The target is an MmcQ/YjbR family DNA-binding protein from the Terrabacteria group.

Target sequence: MSDPATARRLAASLPEAEDQSEPESLAIRLRGKLFAWSYLERVDGTGPRVPQLDVLAVQCAHEEKEALISARPDAFFTTEHYRGYPAVLVRLAEIDDDELRTLLVAAWRMRATKTMARQYADELD

Starting binder sequence: NSSAFSKERVKELFNGLVRLLRNKLRRIEAAGEGTAKSRKKILKRFRWIAKLLIRIMRKNGAPAEDVEWFRENFDAILEEVEEEMD

Predicted structure:
Amino acid sequence: MSDPATARRLAASLPEAEDQSEPESLAIRLRGKLFAWSYLERVDGTGPRVPQLDVLAVQCAHEEKEALISARPDAFFTTEHYRGYPAVLVRLAEIDDDELRTLLVAAWRMRATKTMARQYADELD
Amino acid sequence: NSSAFSKERVKELFNGLVRLLRNKLRRIEAAGEGTAKSRKKILKRFRWIAKLLIRIMRKNGAPAEDVEWFRENFDAILEEVEEEMD
């Protein structure tokens, strides 16, 4: 089981990660681009979208997204808004820290250059 | 909230992953983008996805023999696809 503080710590600890999170909203970038961030949801259907700290959006390929949702629909999901977007929504309470770190490393690799991925390969495995 | 993985569930995940791979390969060929480079990139992605699924299955109590079956058979498919590349 994981939580928002752990998610922030794991994502921010990855090489060259840029933690621009606020107390109620996670935002971790690599090379200026988000790879982990708080899910935004409309509370009453008409208001602004609000961050939900217990749900983390994590960058991933479409095929990875489909495989994860198929394997663990209790922990991984998507919405109409995210349907075509290369990110999976993660219920932090349903995933352990090791699983979460594995997903965060994969997201990091999508934002990294080939040189960075090679440079940090041993640290990340 | 149970994450138990029966033998049937492991096979369902395997078949789903194979279908995703073959669909992806078919799409890039139909788009005229089926280069050796693009196919290698796809194989790399699916090897990573398979590792994630295996990790999930192990952490959630899938029998070791079924996970090993998954790993061996998916590796064989990846090798088959790789051998078709010039």

All structures and binding effects described here were predicted by computation, and none was measured.

The first round made two replacements in the binder, R to I at position 27 and F to W at position 46, and ranked worse than the start. R27, in the first helix, had grazed the target's E63, which isoleucine no longer reached. In the second helix, W46 lay against E63 as phenylalanine had, but the binder's I49 lost touch with it. Removing a positive charge near that glutamate or adding bulk beside it could each have been responsible.

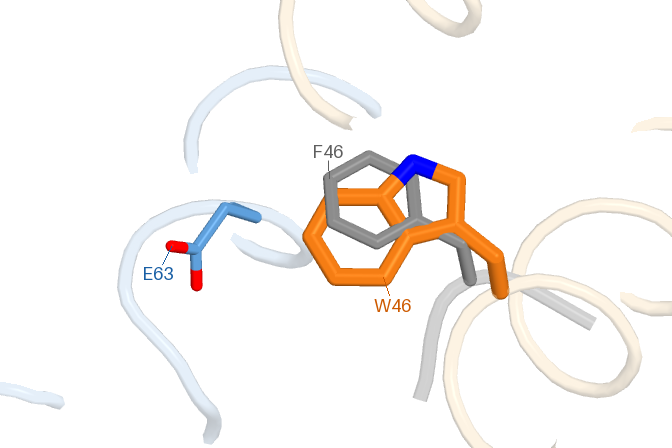
F to W at position 46 beside the target's E63, with the old side chain in gray, the new one in orange and target residues in blue. These views use one predicted model apiece and draw its polar contacts as dashes; a bond that most other predictions lack is treated as absent in the text.

Round two combined L to Q at position 13 with K to L at position 59, for a large predicted gain. L13, in the first helix, had simply rested on the target's S70 and A71. Glutamine kept the A71 contact and hydrogen-bonded to S70 and the backbone of A71, while the binder's R9 also reached that backbone. In the second helix, L59 traded salt bridges to the target's D96 and D98 for contact with D98 and E99. The new hydrogen bonds were an attractive explanation, though neither replacement was tested alone. Both went into the current lead.

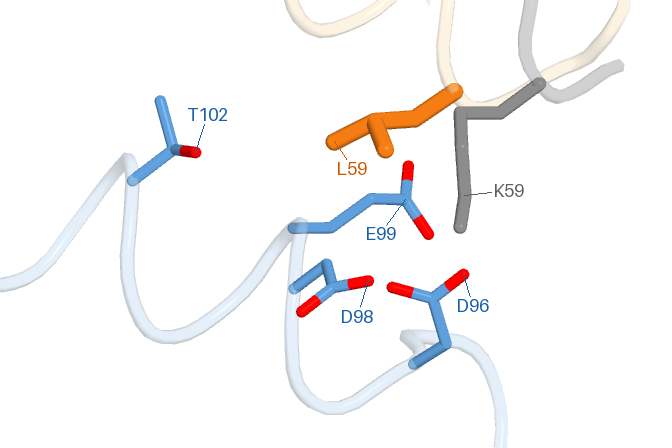
K to L at position 59, with the target's D96, D98, E99 and T102.

Next came R to Q at position 9 and N to Q at position 60, and the design ranked far worse. The binder's R9 had hydrogen-bonded to the backbone of the target's S70 and A71, whereas the shorter glutamine found no steady partner. Q60, in the second helix, preserved asparagine's hydrogen bonds to the target's R72 and E99, which made the missing arginine the likelier cause.

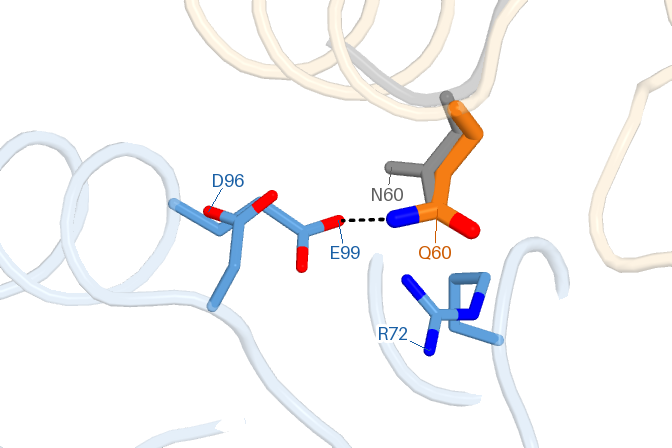
N to Q at position 60, with the target's R72, D96 and E99.

In round four, F to R at position 5 accompanied N to Q at position 60, and the predicted loss was large. No reliable binding arrangement emerged, so the new contacts could not be read. F5, in the binder's opening loop, had leaned on the target's A71 and R72. A second positive charge beside R72 may have been unwelcome.

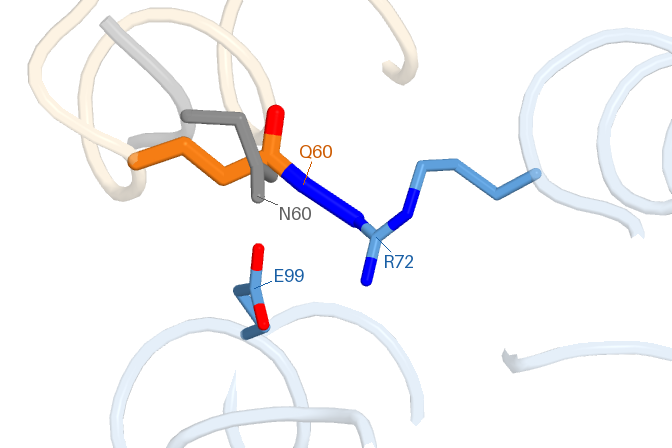
N to Q at position 60, with the target's R72 and E99.

Pairing F to T at position 5 with N to S at position 60 also ranked far worse. Again the binder could not be placed with confidence. Threonine offered much less surface than phenylalanine to the target's A71 and R72, and serine may have been too short for asparagine's hydrogen bonds to R72 and E99.

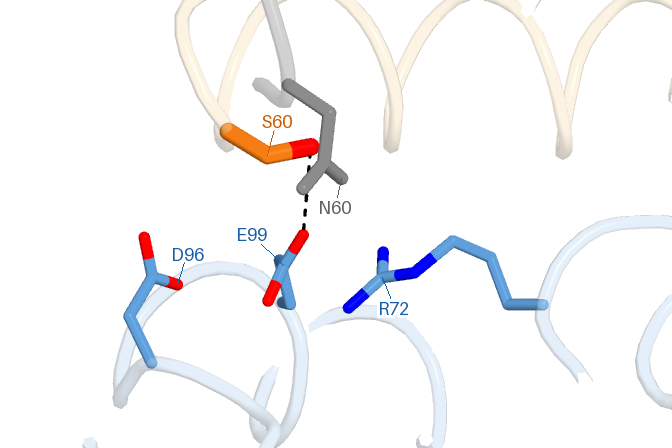
N to S at position 60, with the target's R72, D96 and E99.

Round six made a single replacement, G to L at position 16, and brought a predicted gain. Glycine, in the first helix, had made no lasting contact, and leucine only brushed the target's E66, A67 and S70. Nearby, the binder's Q13 settled against S70 and its L20 reached E63, although K24 lost that glutamate. Leucine favors a helix far more than glycine does, so it may have steadied this segment as well as filling a little space. It joined the current lead.

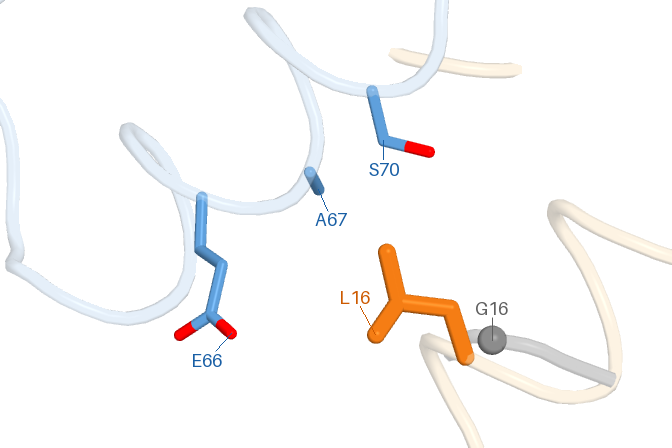
G to L at position 16, with the target's E66, A67 and S70.

With W to H at position 48 and N to Q at position 60, round seven ranked worse. The tryptophan, in the binder's second helix, had lain against the target's R109, and the smaller histidine held no contact. Q60 still hydrogen-bonded to the target's E99 but no longer to R72. Either loss could have mattered.

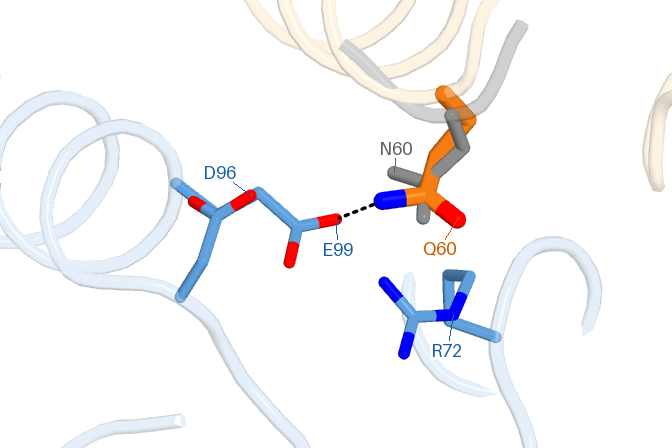
N to Q at position 60, with the target's R72, D96 and E99.

Round eight tried Q to E at position 13 and L to F at position 20, giving a large predicted loss. The complex had no dependable geometry. Glutamate lacks the amide with which the binder's Q13 could donate hydrogen bonds at the target's S70 and A71, and it brought negative charge toward an acidic surface. Phenylalanine might also have crowded the target's E63 and E66, where L20 had fitted.

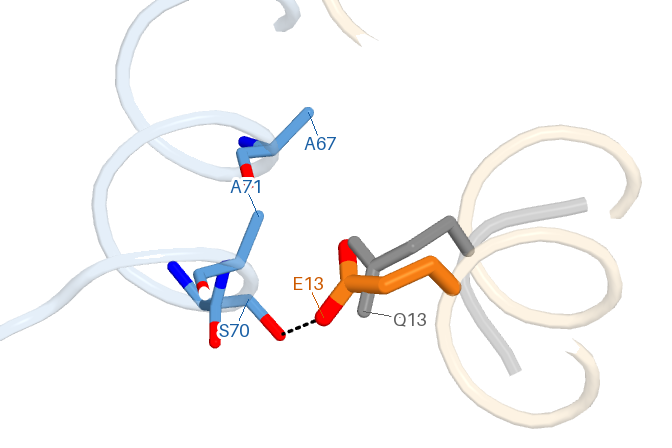
Q to E at position 13, with the target's A67, S70 and A71.

R to Q at position 45, together with N to H at position 60, left the ranking about level. The binder's R45, in the second helix, had only skimmed the target's A61, and glutamine formed a hydrogen bond to E63. Histidine kept asparagine's bonds to the target's R72 and E99. Little seemed to have been given up, but the current lead stayed as it was.

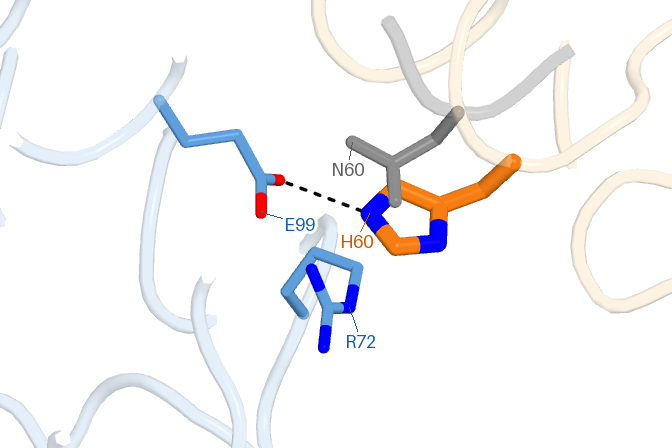
N to H at position 60, with the target's R72 and E99.

Round ten introduced F to Y at position 14 and L to K at position 59, and ranked better. The restored lysine formed a salt bridge with the target's D96, a natural match for that acidic patch. Neither aromatic residue at position 14, in the first helix, held a target contact, so any effect there was presumably indirect. The interface also shifted, with the binder's R45 reaching the target's E64 and W48 leaving R109. The credit could not be divided, and both replacements entered the current lead.

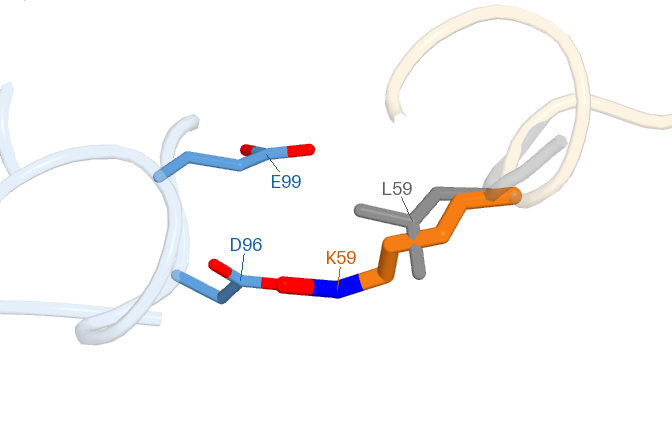
L to K at position 59, with the old binder laid onto the new pose and the target's D96 and E99 drawn.

A lone replacement, K to H at position 24, produced a large predicted loss. Lysine, in the first helix, had rested against the target's E63, and histidine kept that contact and even added a hydrogen bond. However, the binder's R45 lost its contact with the target's E64 and its hold on A106. That disturbance, or the weaker positive charge near E63, may have outweighed the new bond.

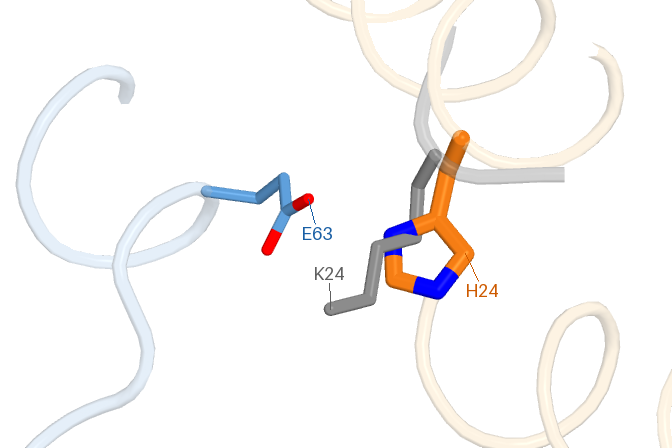
K to H at position 24, with the target's E63.

In round twelve, R to K at position 55 made no appreciable difference to the ranking. Lysine, in the second helix, retained arginine's hydrogen bond to the target's T102 and added a salt bridge to D98. Either long, basic side chain appeared to serve, and the current lead kept its arginine.

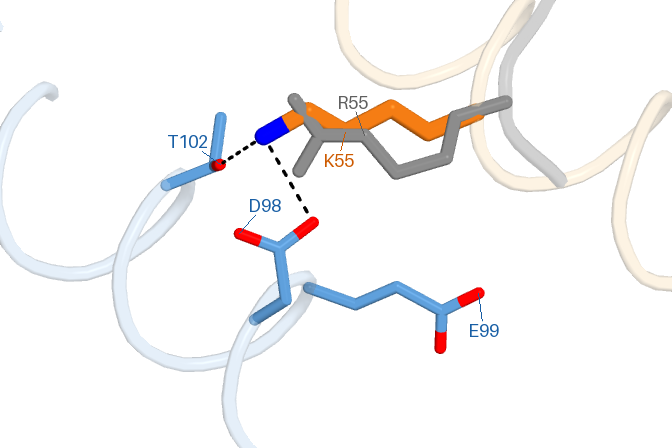
R to K at position 55, with the target's D98, E99 and T102.

The design with I to N at position 49 and L to Y at position 53 ranked far worse. Its placement on the target was uncertain. In the second helix, I49 had nestled against the target's E64 and L68, and L53 against A67. A polar amide and a bulky ring were plausibly poor fits for this close, largely nonpolar packing.

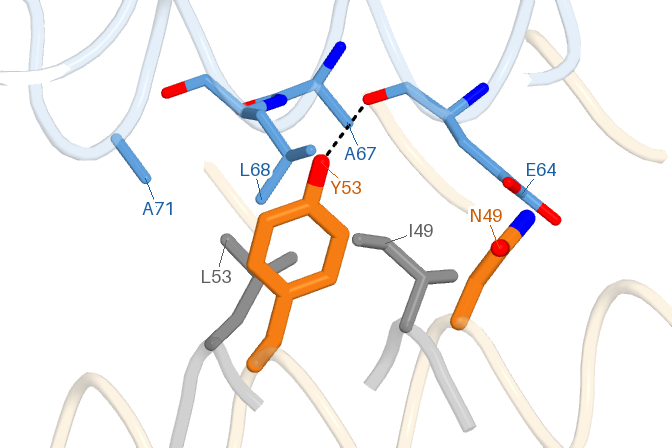
I to N at position 49 and L to Y at position 53, with the target's E64, A67, L68 and A71.

Round fourteen tested W to H at position 48 alone, and the result was a predicted loss. In the current lead, the binder's tryptophan spanned the target's E64, T102, L103 and A106. Histidine engaged none of them steadily, and the binder's L20, K24 and R45 also shed contacts. The broad indole ring seemed to help seat the binder, and its removal probably contributed in round seven too.

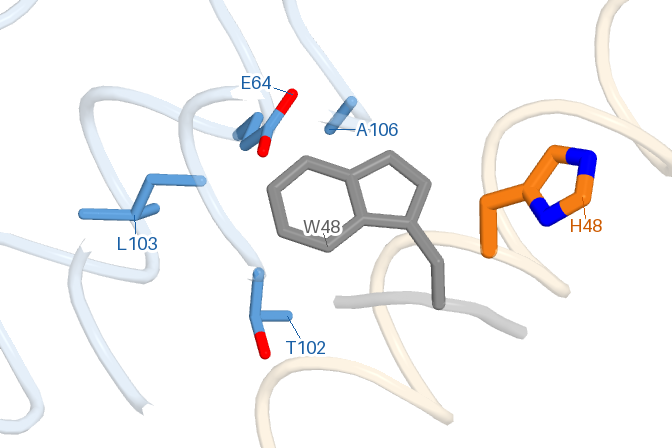
W to H at position 48, with the target's E64, T102, L103 and A106.

On its own, R to Q at position 45 ranked worse. The binder's arginine by now made a salt bridge with the target's E64, hydrogen-bonded to the backbone of A106 and lay against M110. Glutamine exchanged all this for a hydrogen bond to E63. The contrast with round nine may reflect how little R45 had been doing then, although H60 had also been present in that design.

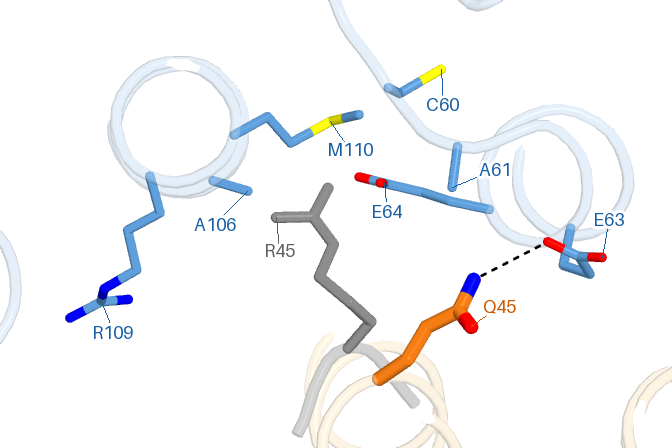
R to Q at position 45, with target residues including E63, E64, A106 and M110.

A large predicted loss followed G to A at position 34 and F to M at position 46. No trustworthy complex was obtained. The binder's G34 sat in a loop without steady target contact, where glycine may have allowed a turn that alanine resists. Methionine removed the ring that had lain against the target's E63. The contacts could not distinguish these possibilities.

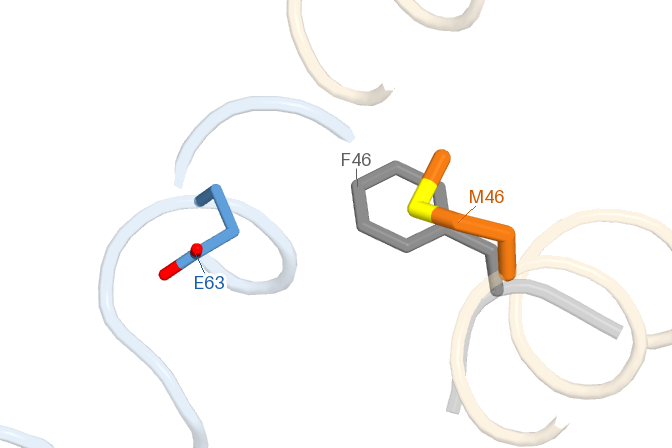
F to M at position 46, with the target's E63.

Round seventeen joined Q to G at position 13 with R to K at position 55, and ranked far worse. The binder again lacked a well-defined position. Because K55 alone had been neutral in the same lead, the glycine was the probable cause. It removed the side chain that hydrogen-bonded to the target's S70 and A71, and may have loosened the first helix.

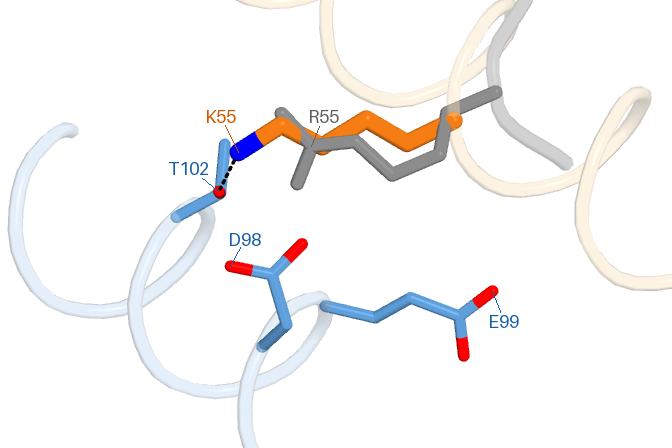
R to K at position 55, with the target's D98, E99 and T102.

The best design overall was the lead from round ten, which ranked far better than the start and had a confidently predicted interface. It carried L to Q at position 13, F to Y at position 14 and G to L at position 16, with position 59 back to lysine.

Final binder sequence: NSSAFSKERVKEQYNLLVRLLRNKLRRIEAAGEGTAKSRKKILKRFRWIAKLLIRIMRKNGAPAEDVEWFRENFDAILEEVEEEMD

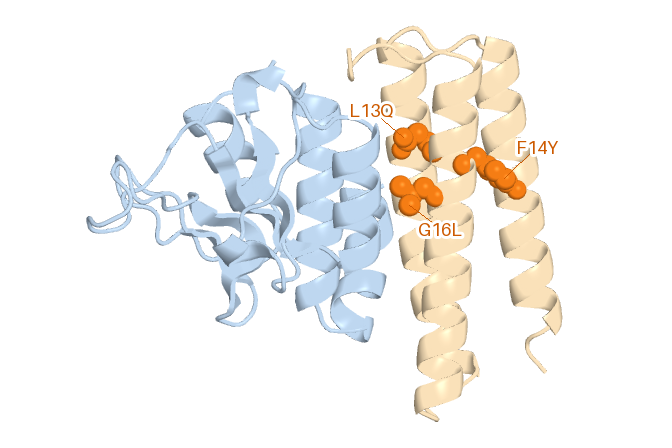
The whole final complex, with the target in pale blue, the binder in pale orange and side chains that differ from the start as orange spheres.

For this target, the predictions favored hydrogen-bond donors around its S70 and A71, supplied by the binder's R9 and Q13, with F5 alongside and leucine rather than glycine at position 16. They favored a large aromatic at binder position 48 against the target's T102, L103 and A106, and aliphatic side chains at 49, 52 and 53 over its A67 and L68. Around that core, the acidic surface suited long, basic binder residues: K24 and R27 at the target's E63, R45 at E64, K59 at D96, and arginine or lysine at 55 near T102.

The clearest things to avoid were histidine at binder positions 24 and 48, and glutamine at 45 once arginine was engaged there. Paired replacements also argued, less directly, against glycine or glutamate at 13, shortening R9, and disturbing F5, L20, F46, I49 or L53. An added hydrogen bond or salt bridge did not by itself ensure a predicted gain, particularly when neighboring contacts were lost.